Designing a minibinder for the Tol-Pal-associated acyl-CoA thioesterase

How does a small protein hold on to an exposed β-strand? It must satisfy the strand's backbone hydrogen bonds while accommodating the charged and hydrophobic side chains around it. That is the problem at this site on the Tol-Pal system-associated acyl-CoA thioesterase of Pseudomonadota.

Target sequence: MHRFDLRVYYEDTDLAGIVYYANYLKFIERGRSEWLRALGFDQRALKEETGTVFAVRRVEADYIASARYDDELSVVSTLDTLSPARLVLVQRVMRGEERLFEAKVTLVALNAAGGPTRLPKPVREAYAALS

Starting binder, 71 residues: SKNEELLRLLNRRLRERFGGKVTAESVAARRYPSGRANIVFTFRYYRSDEVDSLDFFLFAFEIAMKFVLEN

The two are predicted to dock like this:
Amino acid sequence: MHRFDLRVYYEDTDLAGIVYYANYLKFIERGRSEWLRALGFDQRALKEETGTVFAVRRVEADYIASARYDDELSVVSTLDTLSPARLVLVQRVMRGEERLFEAKVTLVALNAAGGPTRLPKPVREAYAALS
Amino acid sequence: SKNEELLRLLNRRLRERFGGKVTAESVAARRYPSGRANIVFTFRYYRSDEVDSLDFFLFAFEIAMKFVLEN
């Protein structure tokens, strides 16, 4: 499990101070990036050294309740499924104990040609060690 | 169905914006009377050297949410 904390600013919201739906995806992307960093990986280095980038294959997103200007939020990420080719995470945007948004996100690795490839072994092993 | 209509719209817009670098394999979007919403996407990628998956993602979600609010 990983937690990434953030605050809502006006740049995240409409004129009424309500977070744009698409911005939840930005919040959870930051959560994923920070979790990977906490596991010891630099995505730029992975790309430069292996030609591999991560991409979202599938997302199932539930918009449950709105976040507003000045809310303090947590992105809580958990491992759902891990295979040689796919990393599935459940990511929640929380305001305290209140769940505002939840997504199930399927990540894959792409090679330089744009084709599917296996997850980098060190990354897969790092997530496997957490279960 | 409305999801088939959305899929056709989404892929037309993705083609116009991103030139075939990504397509949607499936999409389903629904808004509930409570104000909650659910959106499911599956994407296919063709060029990784030009992939900014967050851009495609945000673009797709804006189209789907607008479609759901209007229909």

Every verdict on binding here is computed from the interface of a predicted structure, and nothing is measured. The binder's second strand pairs with target residues Arg57 to Tyr63, the following loop passes target Leu110, and its second helix lies against the target's helix and strand. Each mutant is compared with the parent, the best design so far.

1. On the pairing strand, Ala37 touches target Tyr63 and bonds to its backbone, while Thr42 rests on target Arg57 and hydrogen-bonds to Arg58. What does A37Y+T42D do? Predicted affinity is lower, so the parent stays. Tyr37 reaches target Tyr21 and Asp42 forms salt bridges with both arginines, but binder Ser48 leaves target Leu110. The tyrosine may be too bulky, though this mutant cannot separate the changes.

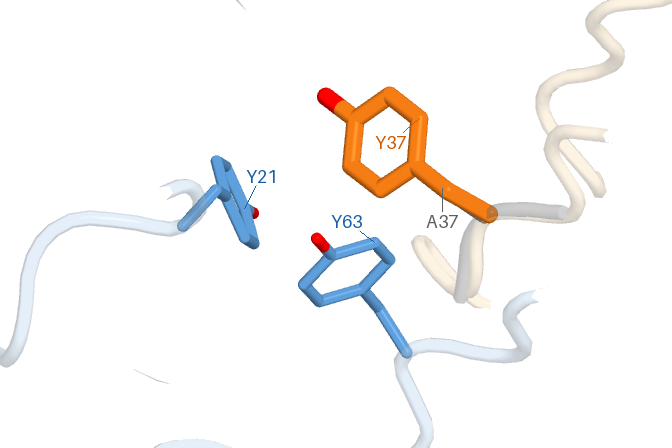
A37Y beside target Tyr21 and Tyr63, with the old side chain gray, the new one orange and the target's residues blue. The close-ups each come from a single predicted structure, whose polar contacts are dashed; a bond that most other predictions lack is treated as absent in the text.

2. Arg36, on the same strand, lies against target Ile64. How does R36L fare? It has lower predicted affinity. Leucine touches target Tyr63 and Ile64, and binder Tyr32 replaces Asn38 in bonding to target Asp62, while binder Ala37 and Ser48 lose packing. These rearrangements may cost more than leucine adds.

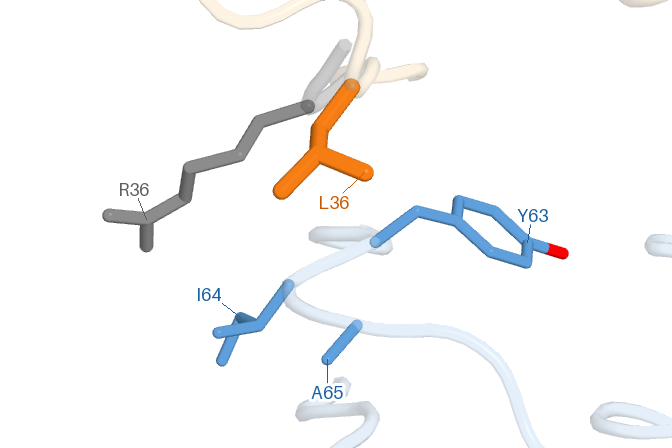
R36L with target Tyr63, Ile64 and Ala65.

3. Further along the strand, Arg44 only grazes target Arg57. What follows from R44W? Predicted affinity is lower. Tryptophan settles against that arginine, but binder Phe41 loses its packing with target Val59, suggesting that the large ring disturbs the neighbouring fit.

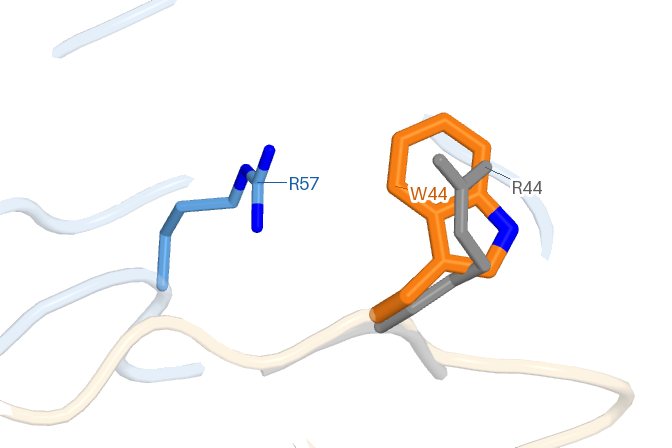
R44W next to target Arg57.

4. Ala37 meets target Tyr63 through both backbone bonding and packing. What about A37V? Predicted affinity is higher, and this mutant becomes the parent. The contacts are the same, so they do not explain the gain. Valine's β-branched side chain favors strands and may steady the pairing without tyrosine's bulk.

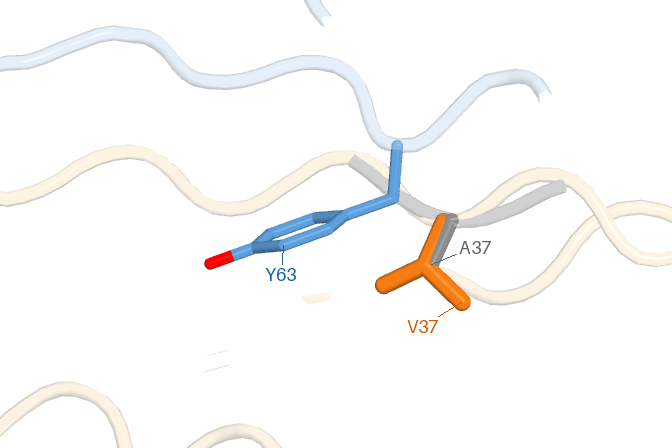
A37V beside target Tyr63.

5. Ser53, in the second helix, touches target Ala55. Does the extra methyl of S53T matter? Predicted affinity is about the same, and serine stays. Threonine only brushes target Phe54 and Ala55, so the methyl seems to find nothing useful to fill.

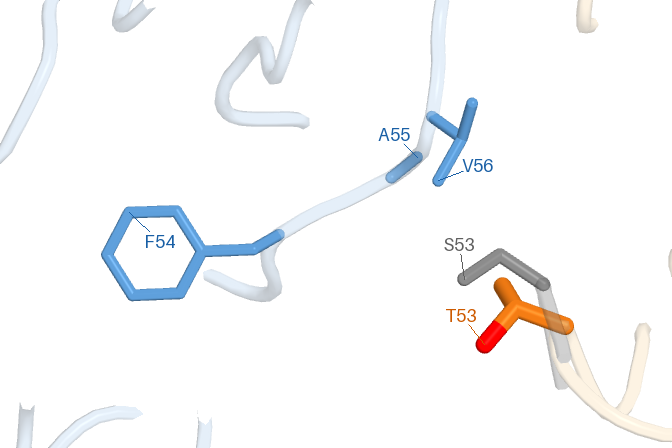
S53T near target Phe54, Ala55 and Val56.

6. In mid-strand, Ile39 pairs its backbone with target Ala61. What happens with I39H? The mutant comes out lower in predicted affinity. Histidine keeps the pairing, contacts target Ala61 and Tyr63, and hydrogen-bonds to the latter, which loses contact with binder Met65. Burying a polar ring in place of a strand-favoring hydrophobe may outweigh the new bond.

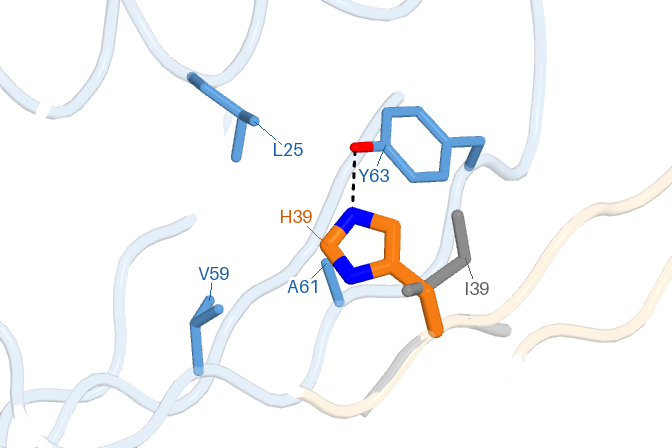
I39H among target Leu25, Val59, Ala61 and Tyr63.

7. Strand residue Asn38 hydrogen-bonds to target Ala61 and Asp62, and helix residue Phe57 touches target Leu25, Val56 and Val59. Where does N38E+F57P land? Predicted affinity is essentially unchanged, and neither change is kept. Glu38 sits near the like charge of target Asp62, Pro57 retains only target Val56, and Thr42 gains packing with target Arg58. The contacts do not explain this tolerance, and opposing effects could be cancelling.

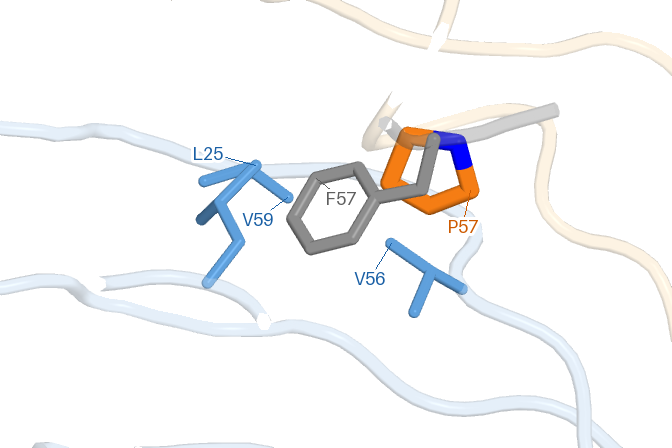
F57P with target Leu25, Val56 and Val59.

8. Leu69, late in the second helix, scarcely reaches target Tyr21. What does L69M bring? Predicted affinity holds level, so leucine remains. Methionine does lie against the ring, but this contact may be too peripheral to count.

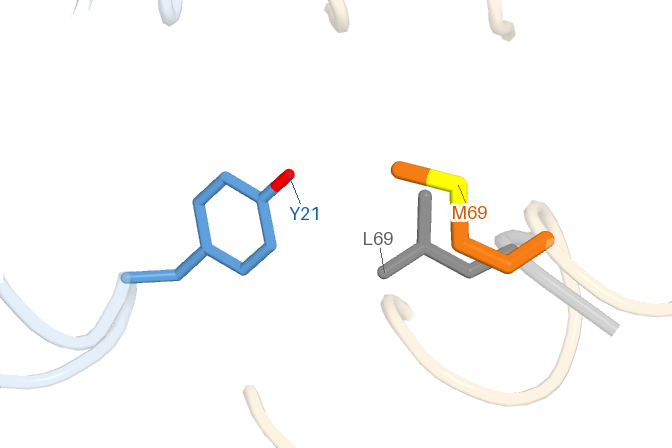
L69M beside target Tyr21.

9. Back at Ile39, the backbone partner of target Ala61, how does I39Y do? Its predicted affinity is lower. Tyrosine preserves the pairing and touches target Tyr63, which again loses binder Met65. Both rings tried here appear to intrude on packing that isoleucine leaves intact.

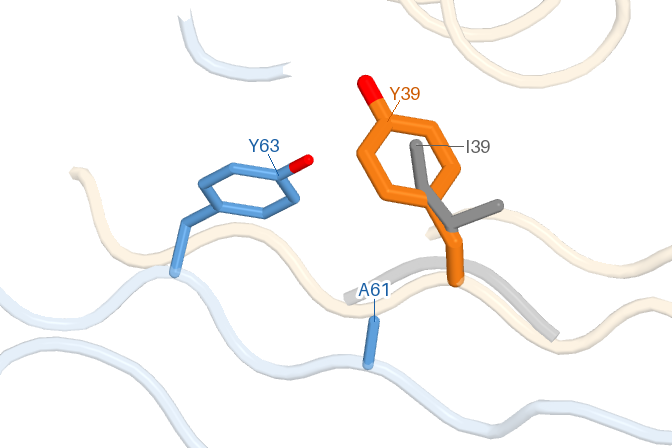
I39Y with target Ala61 and Tyr63.

10. Thr42 contacts target Arg57 and Arg58. What does T42D do alone? There is no appreciable shift in predicted affinity, and threonine stays. Aspartate forms salt bridges with both, perhaps just repaying its desolvation and poorer strand preference. This points to A37Y as the first mutant's liability, although the parent now differs.

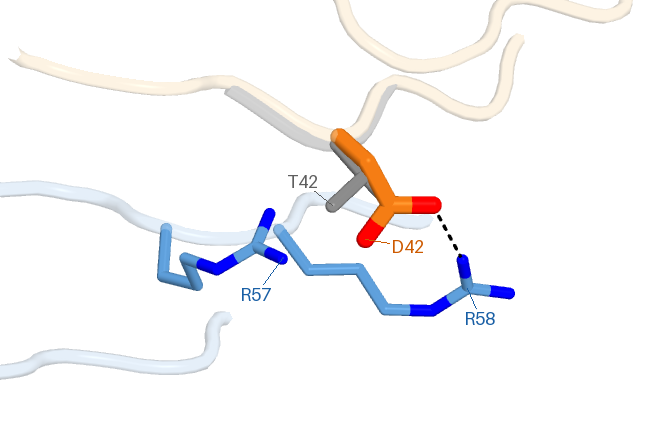
T42D facing target Arg57 and Arg58.

11. In this parent, loop residue Ser48 only skims target Ala113 and Gly114. What comes of S48H? Predicted affinity stays about where it was, and the parent stands. Histidine rests against target Leu110 and Gly114, so added contact here is apparently not enough.

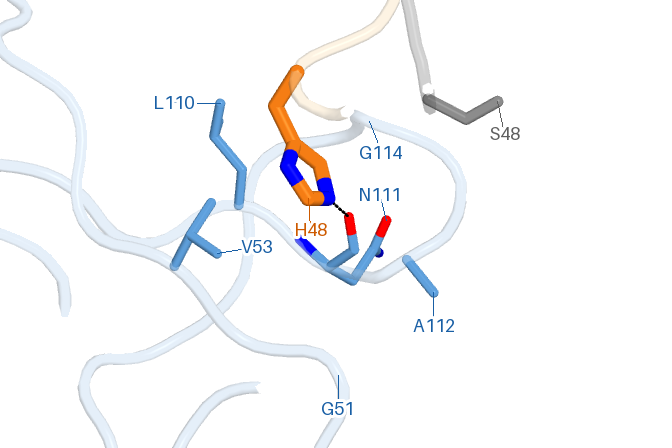
S48H, with the old binder overlaid on the new pose, near target Val53, Leu110 and Gly114.

12. And S48P, at that same lightly engaged serine? Predicted affinity is higher, and proline joins Val37 in the parent. It contacts target Val53, Leu110, Ala112 and Gly114, while binder Asp49 now meets target Ala112. Since histidine also adds contacts, the benefit may lie in the shape the loop's backbone adopts.

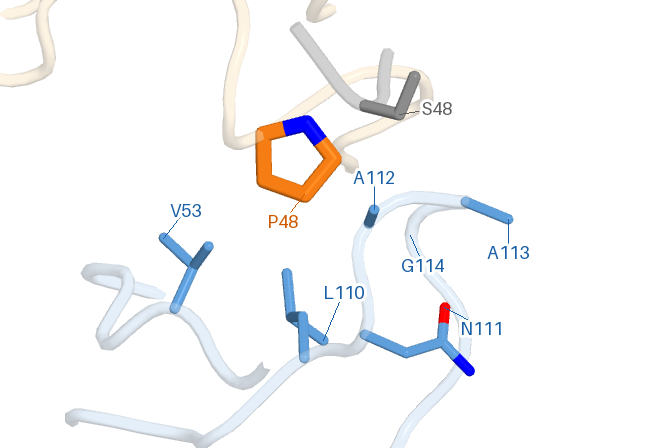
S48P, with the old binder overlaid on the new pose, near target Val53, Leu110, Ala112 and Gly114.

13. Arg36 touches target Ile64 and sits near the positive charge of target Arg99. What is the effect of R36I? Mutant and parent are similar in predicted affinity, so arginine stays. Isoleucine keeps the Ile64 contact and removes the like charge, but binder Val37 loses packing with target Tyr63, possibly offsetting that relief.

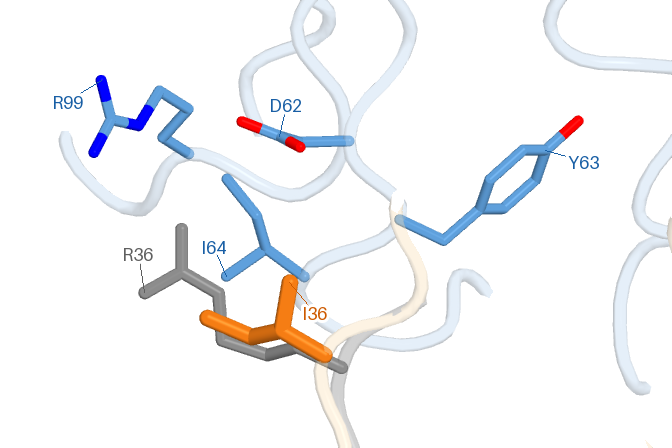
R36I among target Asp62, Tyr63, Ile64 and Arg99.

14. Loop residue Asp49 leans on target Ala112. Does lengthening it with D49E register? Predicted affinity hardly moves, and the change is dropped. Glutamate touches the same alanine, apparently finding no new partner with its longer reach.

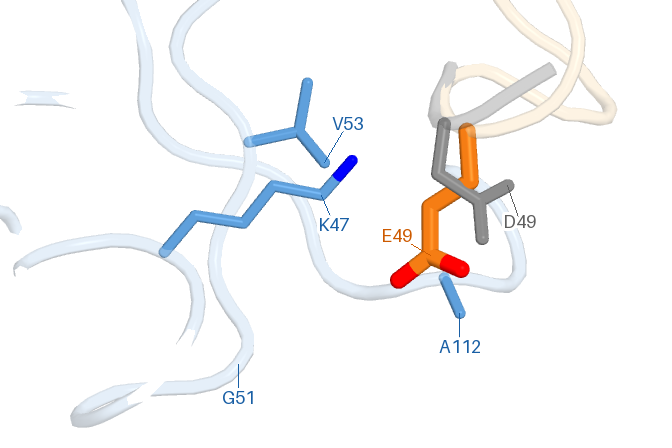
D49E near target Lys47, Gly51, Val53 and Ala112.

15. Strand residue Phe41 touches target Val59 and pairs with its backbone, while helix residue Phe57 contacts target Val56. What does F41I+F57V give? Higher predicted affinity makes this the new parent. Ile41 keeps only the backbone pairing, Val57 still meets target Val56, and binder Phe61 leaves target Tyr63. Lost contacts hardly explain a gain, but smaller side chains may let strand and helix seat better. Neither change can be credited alone.

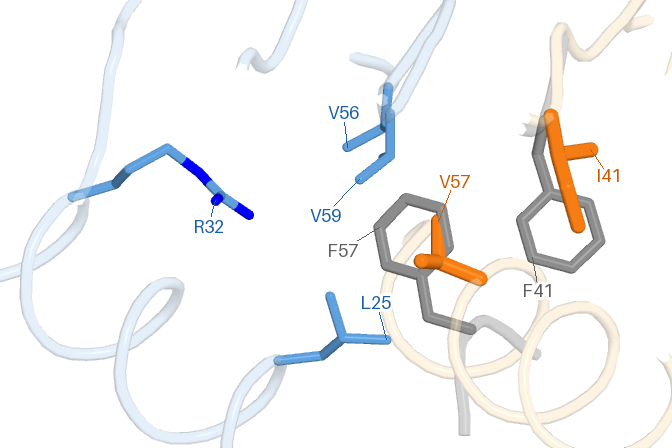
F41I+F57V with target Leu25, Arg32, Val56 and Val59.

16. Asp49 now makes only glancing contact with target Lys47. What if D49Q removes its charge? Predicted affinity is much the same, and aspartate remains. Glutamine touches target Ala112, and charge seems to matter little at this position.

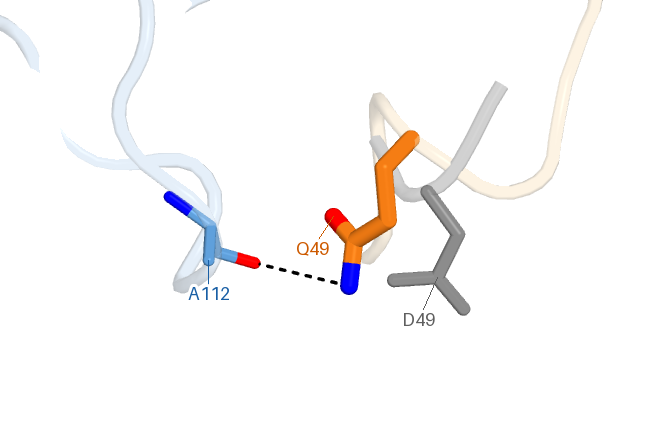
D49Q beside target Ala112.

17. Pro48 sits against target Val53, Leu110 and Gly114. How does P48G compare? The two are about equal in predicted affinity, so proline stays. Glycine makes only faint contact with those residues, while binder Val51 comes against target Leu110. That neighbour may compensate, or glycine and proline may both allow a turn that suits serine and histidine less well.

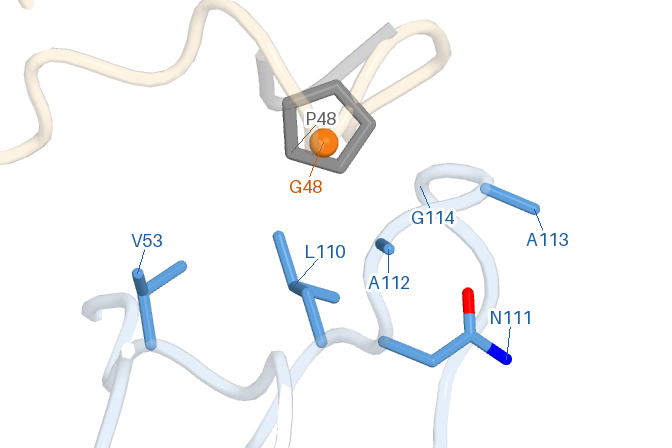
P48G near target Val53, Leu110 and Gly114.

The best design of the series carries A37V+F41I+S48P+F57V. Its predicted affinity is far higher than that of the start, and its interface is modelled with confidence.

Final sequence: SKNEELLRLLNRRLRERFGGKVTAESVAARRYPSGRVNIVITFRYYRPDEVDSLDFVLFAFEIAMKFVLEN

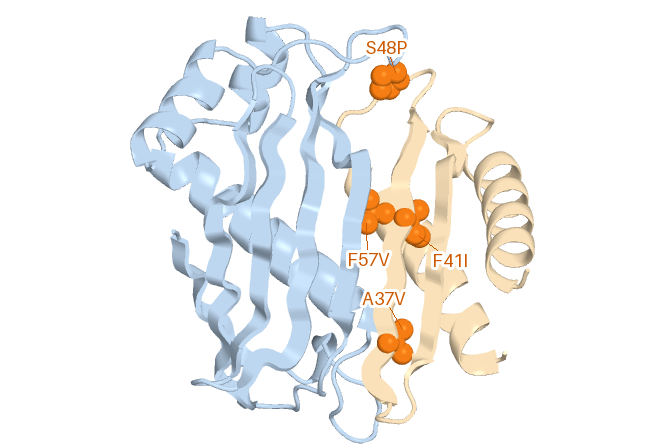
The final complex, with the target pale blue, the binder pale orange and the side chains changed by A37V+F41I+S48P+F57V as orange spheres.

What, then, does this target want? The predictions favor a strand whose Val37, Ile39, Ile41 and Phe43 pair with the backbone of target Tyr63, Ala61, Val59 and Arg57. Around it, binder Glu25, Asn38 and Thr42 supply polar partners for target Arg57, Asp62 and Arg58, and binder Tyr45 covers target Ala55, Val56 and Leu110. From the binder's helix, Leu58, Phe61 and Met65 meet the hydrophobic surface around target Tyr21 and Leu25.

The favored binder side chains are β-branched hydrophobes at 37 and 39, isoleucine at 41 together with valine at 57, and proline or glycine at 48. The predictions argue against histidine or tyrosine at 39, tryptophan at 44, leucine at 36 and probably tyrosine at 37. They give little reward for extra salt bridges at 42 or extra peripheral contact at 49 and 69.